Mutational analysis of a minibinder against YtrA

The target is the HTH-type transcriptional repressor YtrA from Bacillota.

Target sequence: MKLPIRVSEESREPIYHQIESQIKALIVGGQLSPGTSLPSIRALATELGCSVITTRRAYQNLEIKGFIKTAQGKGTFVREVEDTVQKETKHKAAYDAFRKAISQAEQLGCSREEMQMIFQQLMKEGK

Starting binder sequence: MTREDLFAIGRAAIEAGDIEGAKRAIRLYDEYYAENISDDANLSGDPLFVFMIQVSDTLFPLRN

The predicted pose of the binder on its target:
């Protein structure tokens, strides 16, 4: 399968962390359910245009943290995540997404009042 | 390409501060990986893999 993730060499975040964060978000957000098969290390490295060192590092971190597991001869799969870990991961991912958006808006010269108005409008549109 | 060759190439790149040499070592490791390592292998304690992380981190600290 192809994961709906992208990496940037221009980001201040290391590429292995970008991969890790996006896969975590997909798992806790429910886009990747427990038992879902993930791409092999080589397949992911090819898809993203990065080294197997980078993708294996990301997978190792996810496995150590309990998000995925490797079954010898069968591949790498999404694990069931503890409710507490899922809640914390979802909250952090959402918090980081909003922080990035706020930072970009600040660079464009948006005031806090302007940002609040825009956010309320976006929330109404998402109803 | 042997494990000892990859250690030597990576070490030389680090000692010389040679970014292109480090990138070359990483590409050669990826070829070594494709020829020699199963995708489901556990490499968490593998000395060559740990060293290649060092090569990557030493020369690209914000991009790894």
């Amino acid at each position: 399968m192809k994961l709906p993730i992208r990496v940037s060499e221009e980001s201040r975040e290391p590429i292995y962390h970008q991969i890790e964060s996006q896969i975590k978000a997909l798992i806790v957000g429910g886009q990747l359910s427990p038992g879902t098969s993930l791409p092999s290390i080589r397949a992911l490295a090819t898809e993203l245009g990065c080294s197997v060192i980078t993708t294996r590092r990301a997978y190792q971190n996810l496995e150590i943290k309990g998000f995925i597991k490797t079954a010898q001869g069968k591949g790498t799969f999404v694990r069931e995540v503890e409710d507490t870990v899922q809640k914390e991961t979802k909250h952090k991912a959402a918090y980081d997404a909003f922080r990035k958006a706020i930072s970009q808006a600040e660079q464009l010269g948006c005031s806090r009042e302007e940002m609040q108005m825009i956010f309320q409008q976006l929330m109404k549109e998402g109803k | 390409m042997t494990r000892e060759d990859l250690f030597a190439i990576g070490r030389a790149a680090i000692e010389a501060g040679d970014i292109e040499g480090a990138k070359r070592a990483i590409r050669l490791y990826d070829e070594y990986y494709a020829e020699n390592i199963s995708d489901d292998a556990n490499l968490s304690g593998d000395p060559l893999f740990v060293f290649m992380i060092q090569v990557s981190d030493t020369l690209f600290p914000l991009r790894n």

All structures and binding outcomes described here are computed predictions, and none comes from an assay.

(1) The first mutant carries D40E and L62F, and predicted binding holds at about the level of the reference, meaning the best design so far, here the starting binder. In the binder's loop, D40 rests against target Q72 and hydrogen-bonds to the backbone of target G73. The longer E40 gives up that bond but touches target T70, Q72 and G75. Binder position 62 has no stable contact in either form. New contacts elsewhere, including a hydrogen bond from the binder's S38 backbone to target R56, may offset the loss. Neither mutation is kept.

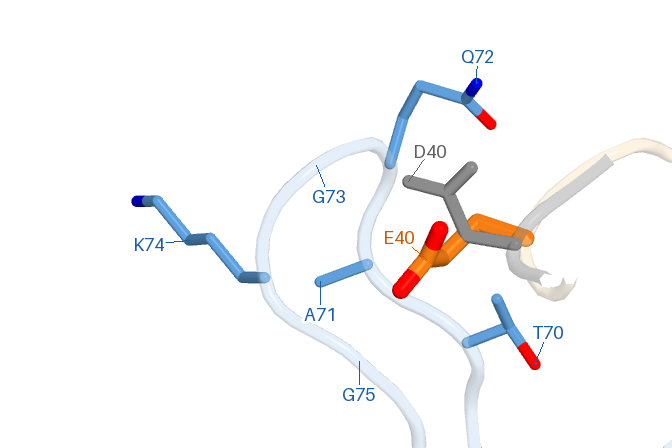
D40E beside target T70, Q72, G73 and G75, with the old side chain in gray, the new one in orange and target residues in blue. Only one of the repeated predictions is pictured each time, with dashes for its possible hydrogen bonds; only those that persist from model to model count as bonds in the text.

(2) Judged against the reference, the D30Y/D40A/F49T mutant has a looser predicted hold on the target. D30, in binder helix 2, hydrogen-bonds to target S51 and the backbone of target V52, while F49, in binder helix 3, lies against target I53 and R56. The mutant cannot be placed reliably. Tyrosine may be too large for the aspartate's site, threonine too small to replace the ring, and alanine unable to bond to target G73. The reference stands.

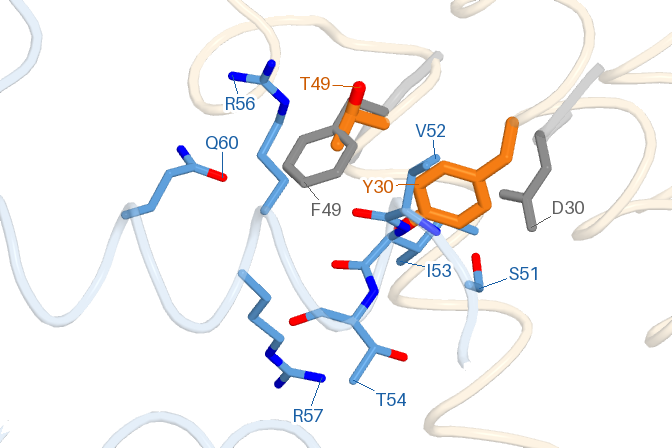
D30Y and F49T, overlaid on the earlier design's pose, near target S51, V52, I53 and R56.

(3) Owing to I26M and Y29L, the complex is predicted to weaken. Both positions lie in binder helix 2, where I26 touches target I53 and Y29 covers target V52 and I53. The replacements are hydrophobic, yet the mutant's binding mode is uncertain, which suggests that shape matters at this patch as well. Both are discarded.

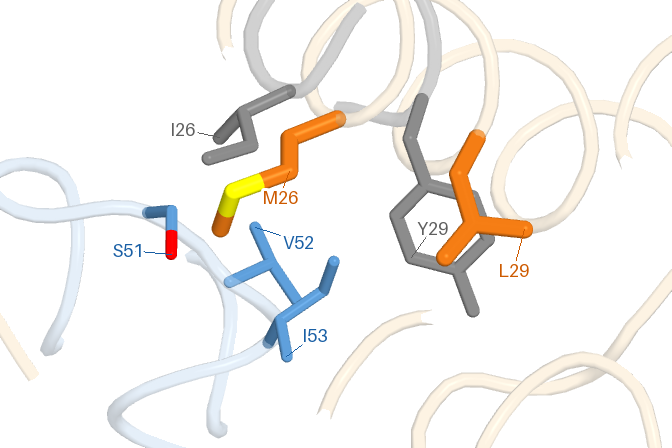
I26M and Y29L with target S51, V52 and I53.

(4) For I26E, D40G and F49D together, predicted binding worsens. Carboxylates replace two hydrophobic binder side chains that meet target I53, and glycine removes the side chain that reaches target Q72 and G73. No dependable pose emerges. Burying a charge in place of the binder's F49 ring is plausibly costly, but the three effects cannot be separated, and none of the mutations is retained.

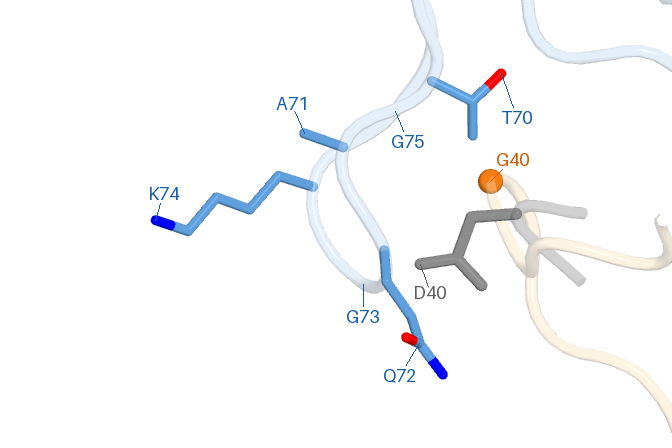
D40G with the target segment from T70 to G75.

(5) Relative to the reference, the D30W/N64F mutant is expected to grip the target more loosely. Tryptophan cannot accept hydrogen bonds as binder D30 can at target S51 and V52, and it needs far more room. The binder's terminal N64 only grazes target Y16, so position 30 is the likelier cause, although the mutant's placement is too uncertain to confirm this. The starting binder remains the reference.

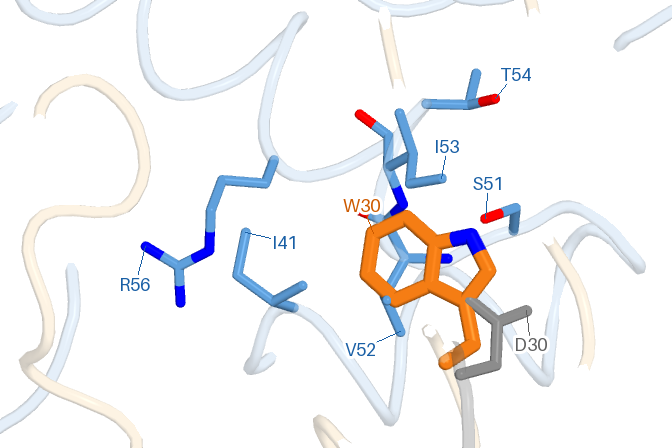
D30W, overlaid on the earlier design's pose, near target S51, V52 and I53.

(6) With I26Y, D39L and D40N, the modelled complex weakens. In the binder's loop, D39 forms a salt bridge with target R42 and a hydrogen bond with target S40, neither of which a leucine side chain can make. D40N removes the neighboring charge, and I26Y adds bulk beside target I53. The mutant has no well-defined pose, so a need for an acidic loop is only an inference. It is set aside.

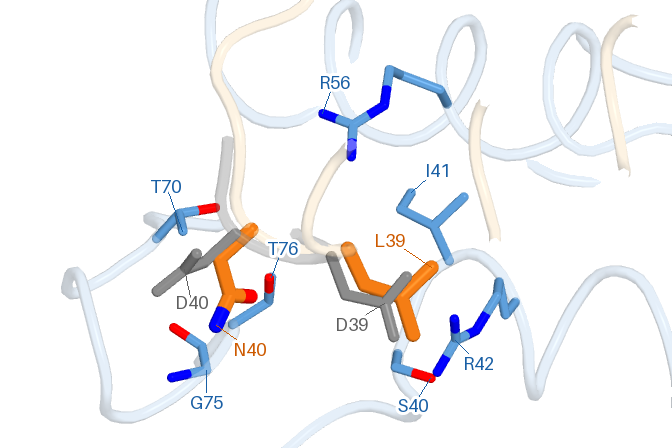
D39L and D40N, overlaid on the earlier design's pose, near target S40, R42, R56 and T70.

(7) The next mutations are Y33D, S38A and T58D, and predicted binding improves greatly. In binder helix 2, Y33 lies against target R42, V52 and R56 and hydrogen-bonds to the last. D33 instead forms salt bridges with both arginines, and its backbone bonds to target R42. In the binder's loop, S38 merely brushes target R56, whereas A38 bonds to it through the backbone. Binder position 58 makes no lasting contact before or after, and binder D39 loses its bond to target S40. A negative charge between two arginines is the most plausible source of the gain, though it is not tested alone. This mutant becomes the reference.

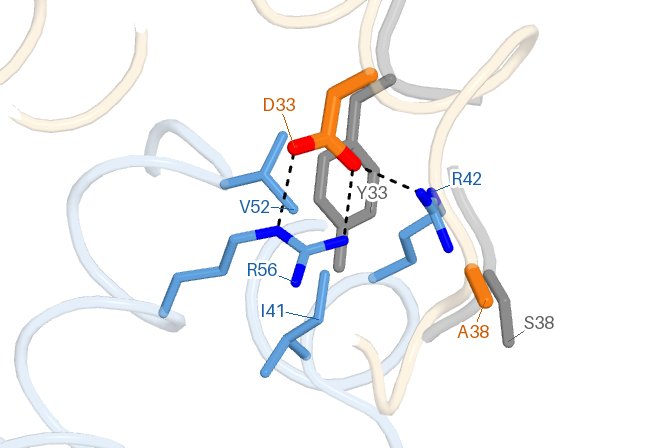
Y33D and S38A with target I41, R42, V52 and R56.

(8) Judged against this reference, the I26E/A38K mutant has a firmer predicted hold. Its direct contacts do not explain why: binder E26 only skims target S51 and I53, and binder K38 loses the backbone bond to target R56, making only glancing contact with that residue and target R42. Nearby, however, binder D39 regains its hydrogen bond to target S40 and adds bonds to the backbone of target I41 and R42. A better-seated loop may therefore be responsible. Both mutations pass into the new reference.

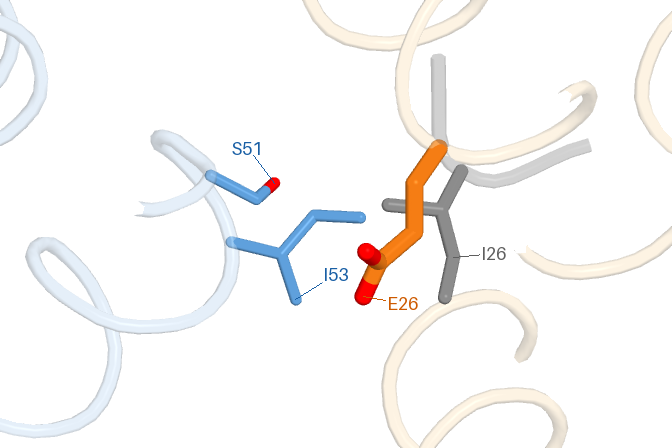
I26E with target S51 and I53.

(9) Owing to I37L, N42H and F49M, the complex is predicted to weaken sharply. In the reference loop, the backbone of binder I37 bonds to target R42, and binder N42 scarcely reaches target Q60. Flexible methionine may substitute poorly for the flat F49 ring against target I53 and R56, but without a trustworthy pose the loop mutations cannot be excluded as causes. The reference is unchanged.

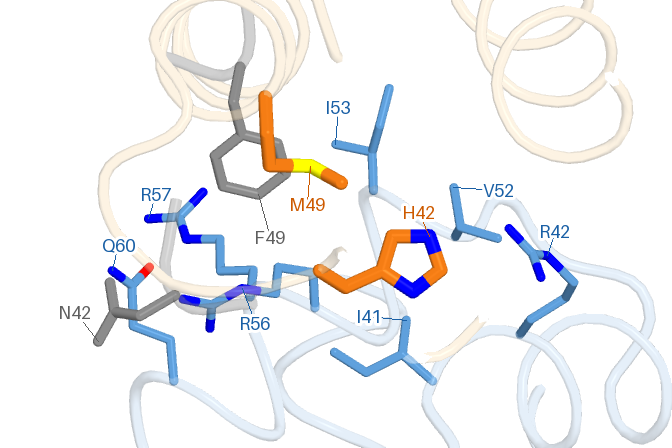
F49M and N42H with target I53, R56, R57 and Q60.

(10) For G21A with I37V, computed binding worsens greatly. Position 21 in binder helix 2 has no stable target contact, and binder V37 keeps the backbone bond to target R42. The differences lie elsewhere: binder D30 and D39 lose hydrogen bonds to target S51 and S40, respectively, and binder Y29 leaves target V52 and bonds to target R56. Binder A34 and D39 also come to touch target R42 and Q72, respectively. The interface appears to shift unfavorably, for reasons the mutated sites do not reveal. The pair is not adopted.

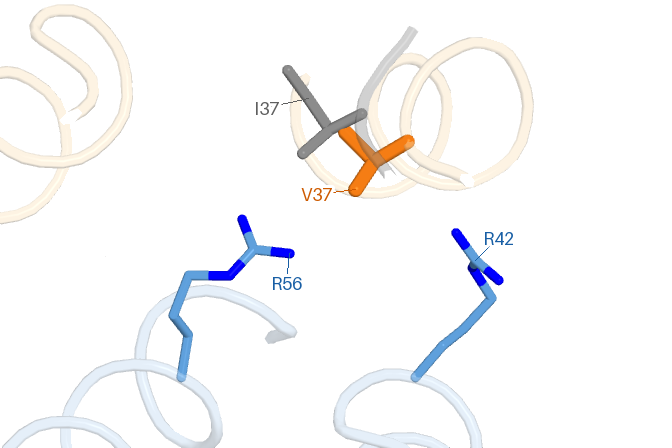
I37V with target R42 and R56.

(11) Compared with the reference, the Y29Q/A41E/N64E mutant has a far looser predicted hold. Y29Q removes the binder ring that covers target V52 and I53. The glutamates replace binder A41, whose backbone bonds to target R56, and binder N64, which in this reference rests on target Y16. Lost hydrophobic cover or a crowded loop could be responsible, but the mutant's geometry is unresolved. It is dropped.

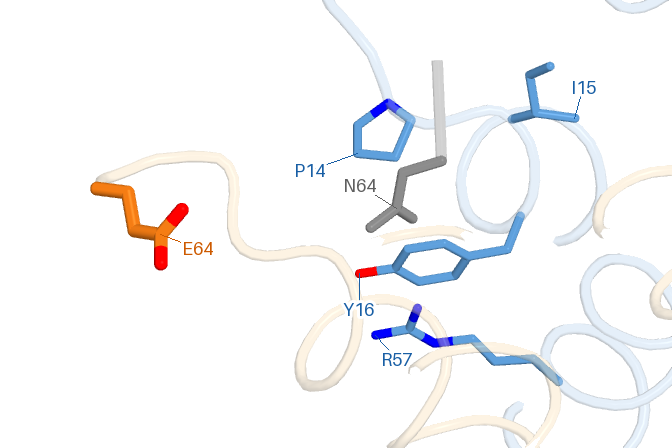
N64E, overlaid on the earlier design's pose, near target P14, I15, Y16 and R57.

(12) With D30I, D33Q and I37W, the modelled complex weakens severely. Isoleucine cannot reproduce the hydrogen bonds of binder D30 to target S51 and V52, and neutral glutamine cannot form the salt bridges of binder D33 with target R42 and R56. Tryptophan adds bulk where the binder's backbone meets target R42. No reliable pose results, plausibly because both acidic anchors of helix 2 are gone. The reference is retained.

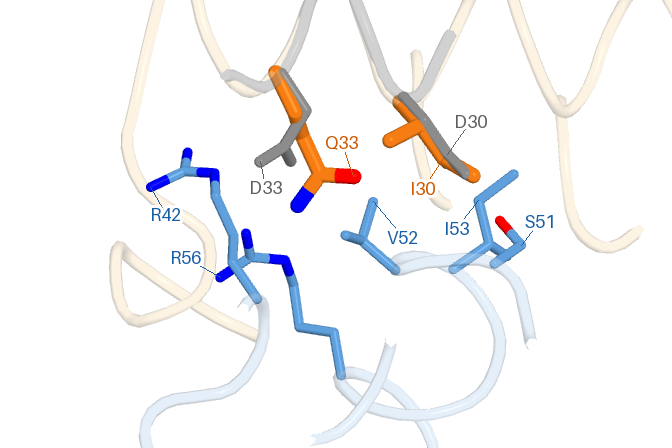
D33Q and D30I, overlaid on the earlier design's pose, near target R42, S51, V52 and R56.

(13) The mutations here are D33Y, I37V and F49Y, and predicted binding worsens greatly. Restoring tyrosine at binder position 33 removes the charge between target R42 and R56, and F49Y adds a hydroxyl to the ring that lies on target I53 and R56. The lost salt bridges are a likely cause, consistent with mutant 7, although this mutant cannot be positioned with confidence. It is not carried forward.

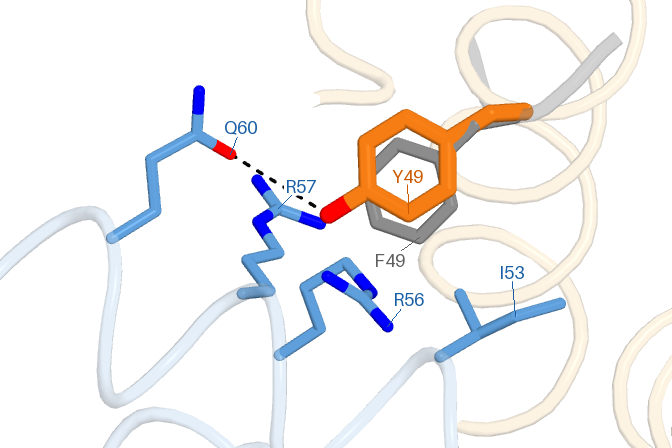
F49Y with target I53, R56, R57 and Q60.

(14) Judged against the reference, the I37V/K38A/P61L mutant is predicted to hold the target more firmly. Binder V37 preserves the backbone bond to target R42, and binder A38 recovers the one to target R56. L61, in binder helix 3, has no stable contact itself, but binder F60 now lies against target E13 and P14, and binder R63 forms a salt bridge with target E9. Removing proline may regularize the end of the helix and bring these neighbors into reach. Binder D39 loses the hydrogen bonds gained in mutant 8. Since I37V also occurs in mutants 10 and 13, its effect may be small or depend on context. This mutant becomes the reference.

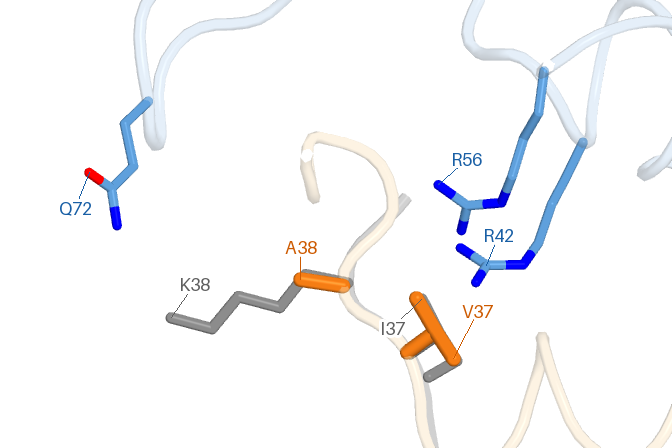
I37V and K38A with target R42, R56 and Q72.

(15) With G21A, A38P and R63K, the predicted complex stays about as strong as before. Binder P38 keeps the backbone bond to target R56, as expected if its carbonyl is the acceptor, and binder K63 keeps the salt bridge with target E9. Binder A21 again has no stable contact, and its tolerance here suggests that it is not harmful in every context, despite mutant 10. The reference stays as it is.

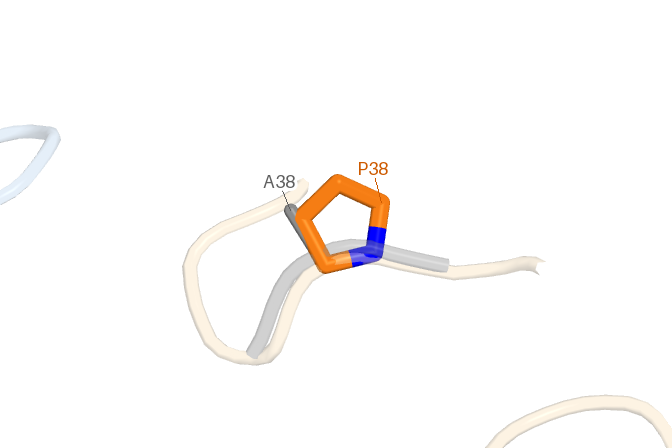
A38P, with no target residue close enough to be drawn.

(16) For E26I, D33Y and S44A, predicted binding worsens greatly. Binder Y33 lies against target I41, R42, V52 and R56 and hydrogen-bonds to the last, but the salt bridges and the backbone bond to target R42 are gone. Binder I26 touches target I53 without the S51 contact that E26 makes, and binder loop position 44 remains marginal to target Q60. The largest change in contacts is at position 33, suggesting that aromatic packing does not replace charge pairing there. The mutant is rejected.

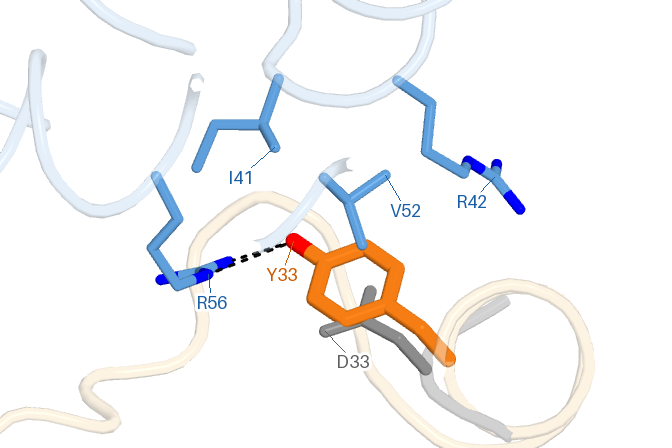
D33Y with target I41, R42, V52 and R56.

The best design is mutant 14, which differs from the start by I26E, Y33D, I37V, S38A, T58D and P61L. It is predicted to bind far better than the starting binder, and its interface is modelled with confidence.

Final binder sequence: MTREDLFAIGRAAIEAGDIEGAKRAERLYDEYDAENVADDANLSGDPLFVFMIQVSDDLFLLRN

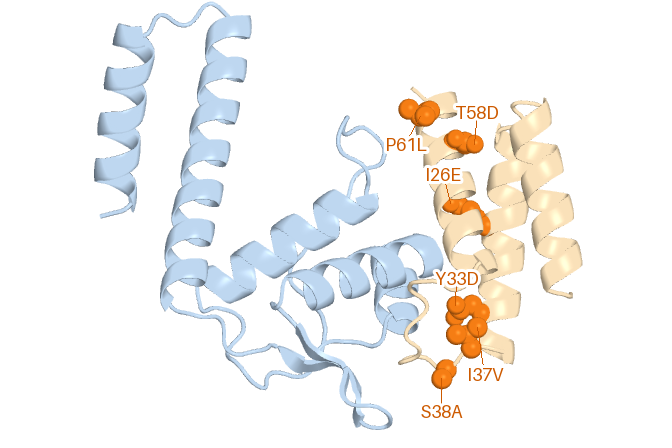
The whole final complex, with the target in pale blue, the binder in pale orange and side chains that differ from the start as orange spheres.

The predictions favor a binder that meets the target's arginines with carboxylates while covering target V52 and I53. The best-supported choice is aspartate at binder position 33, between target R42 and R56. Binder D39 also pairs with target R42, and binder D30 supplies a compact hydrogen-bond acceptor for target S51 and the V52 backbone. Binder Y29, F49 and M52 provide the hydrophobic cover, with glutamate accepted at its edge at position 26. Binder D57 pairs with target R57, although, like M52, it is never varied.

In the binder's loop, positions 37, 38 and 41 bond to the target's arginines through the backbone, with alanine or proline suiting position 38, and either acidic residue serves at position 40. At the end of helix 3, the favored design has leucine in place of proline at 61, F60 against target E13 and P14, and a basic residue at 63 facing target E9. The predictions disfavor mutants that remove the charge at binder positions 30, 33, 39 or 40, or that replace Y29 or F49, even conservatively. Because every mutant combines several mutations, these preferences at single positions remain inferences.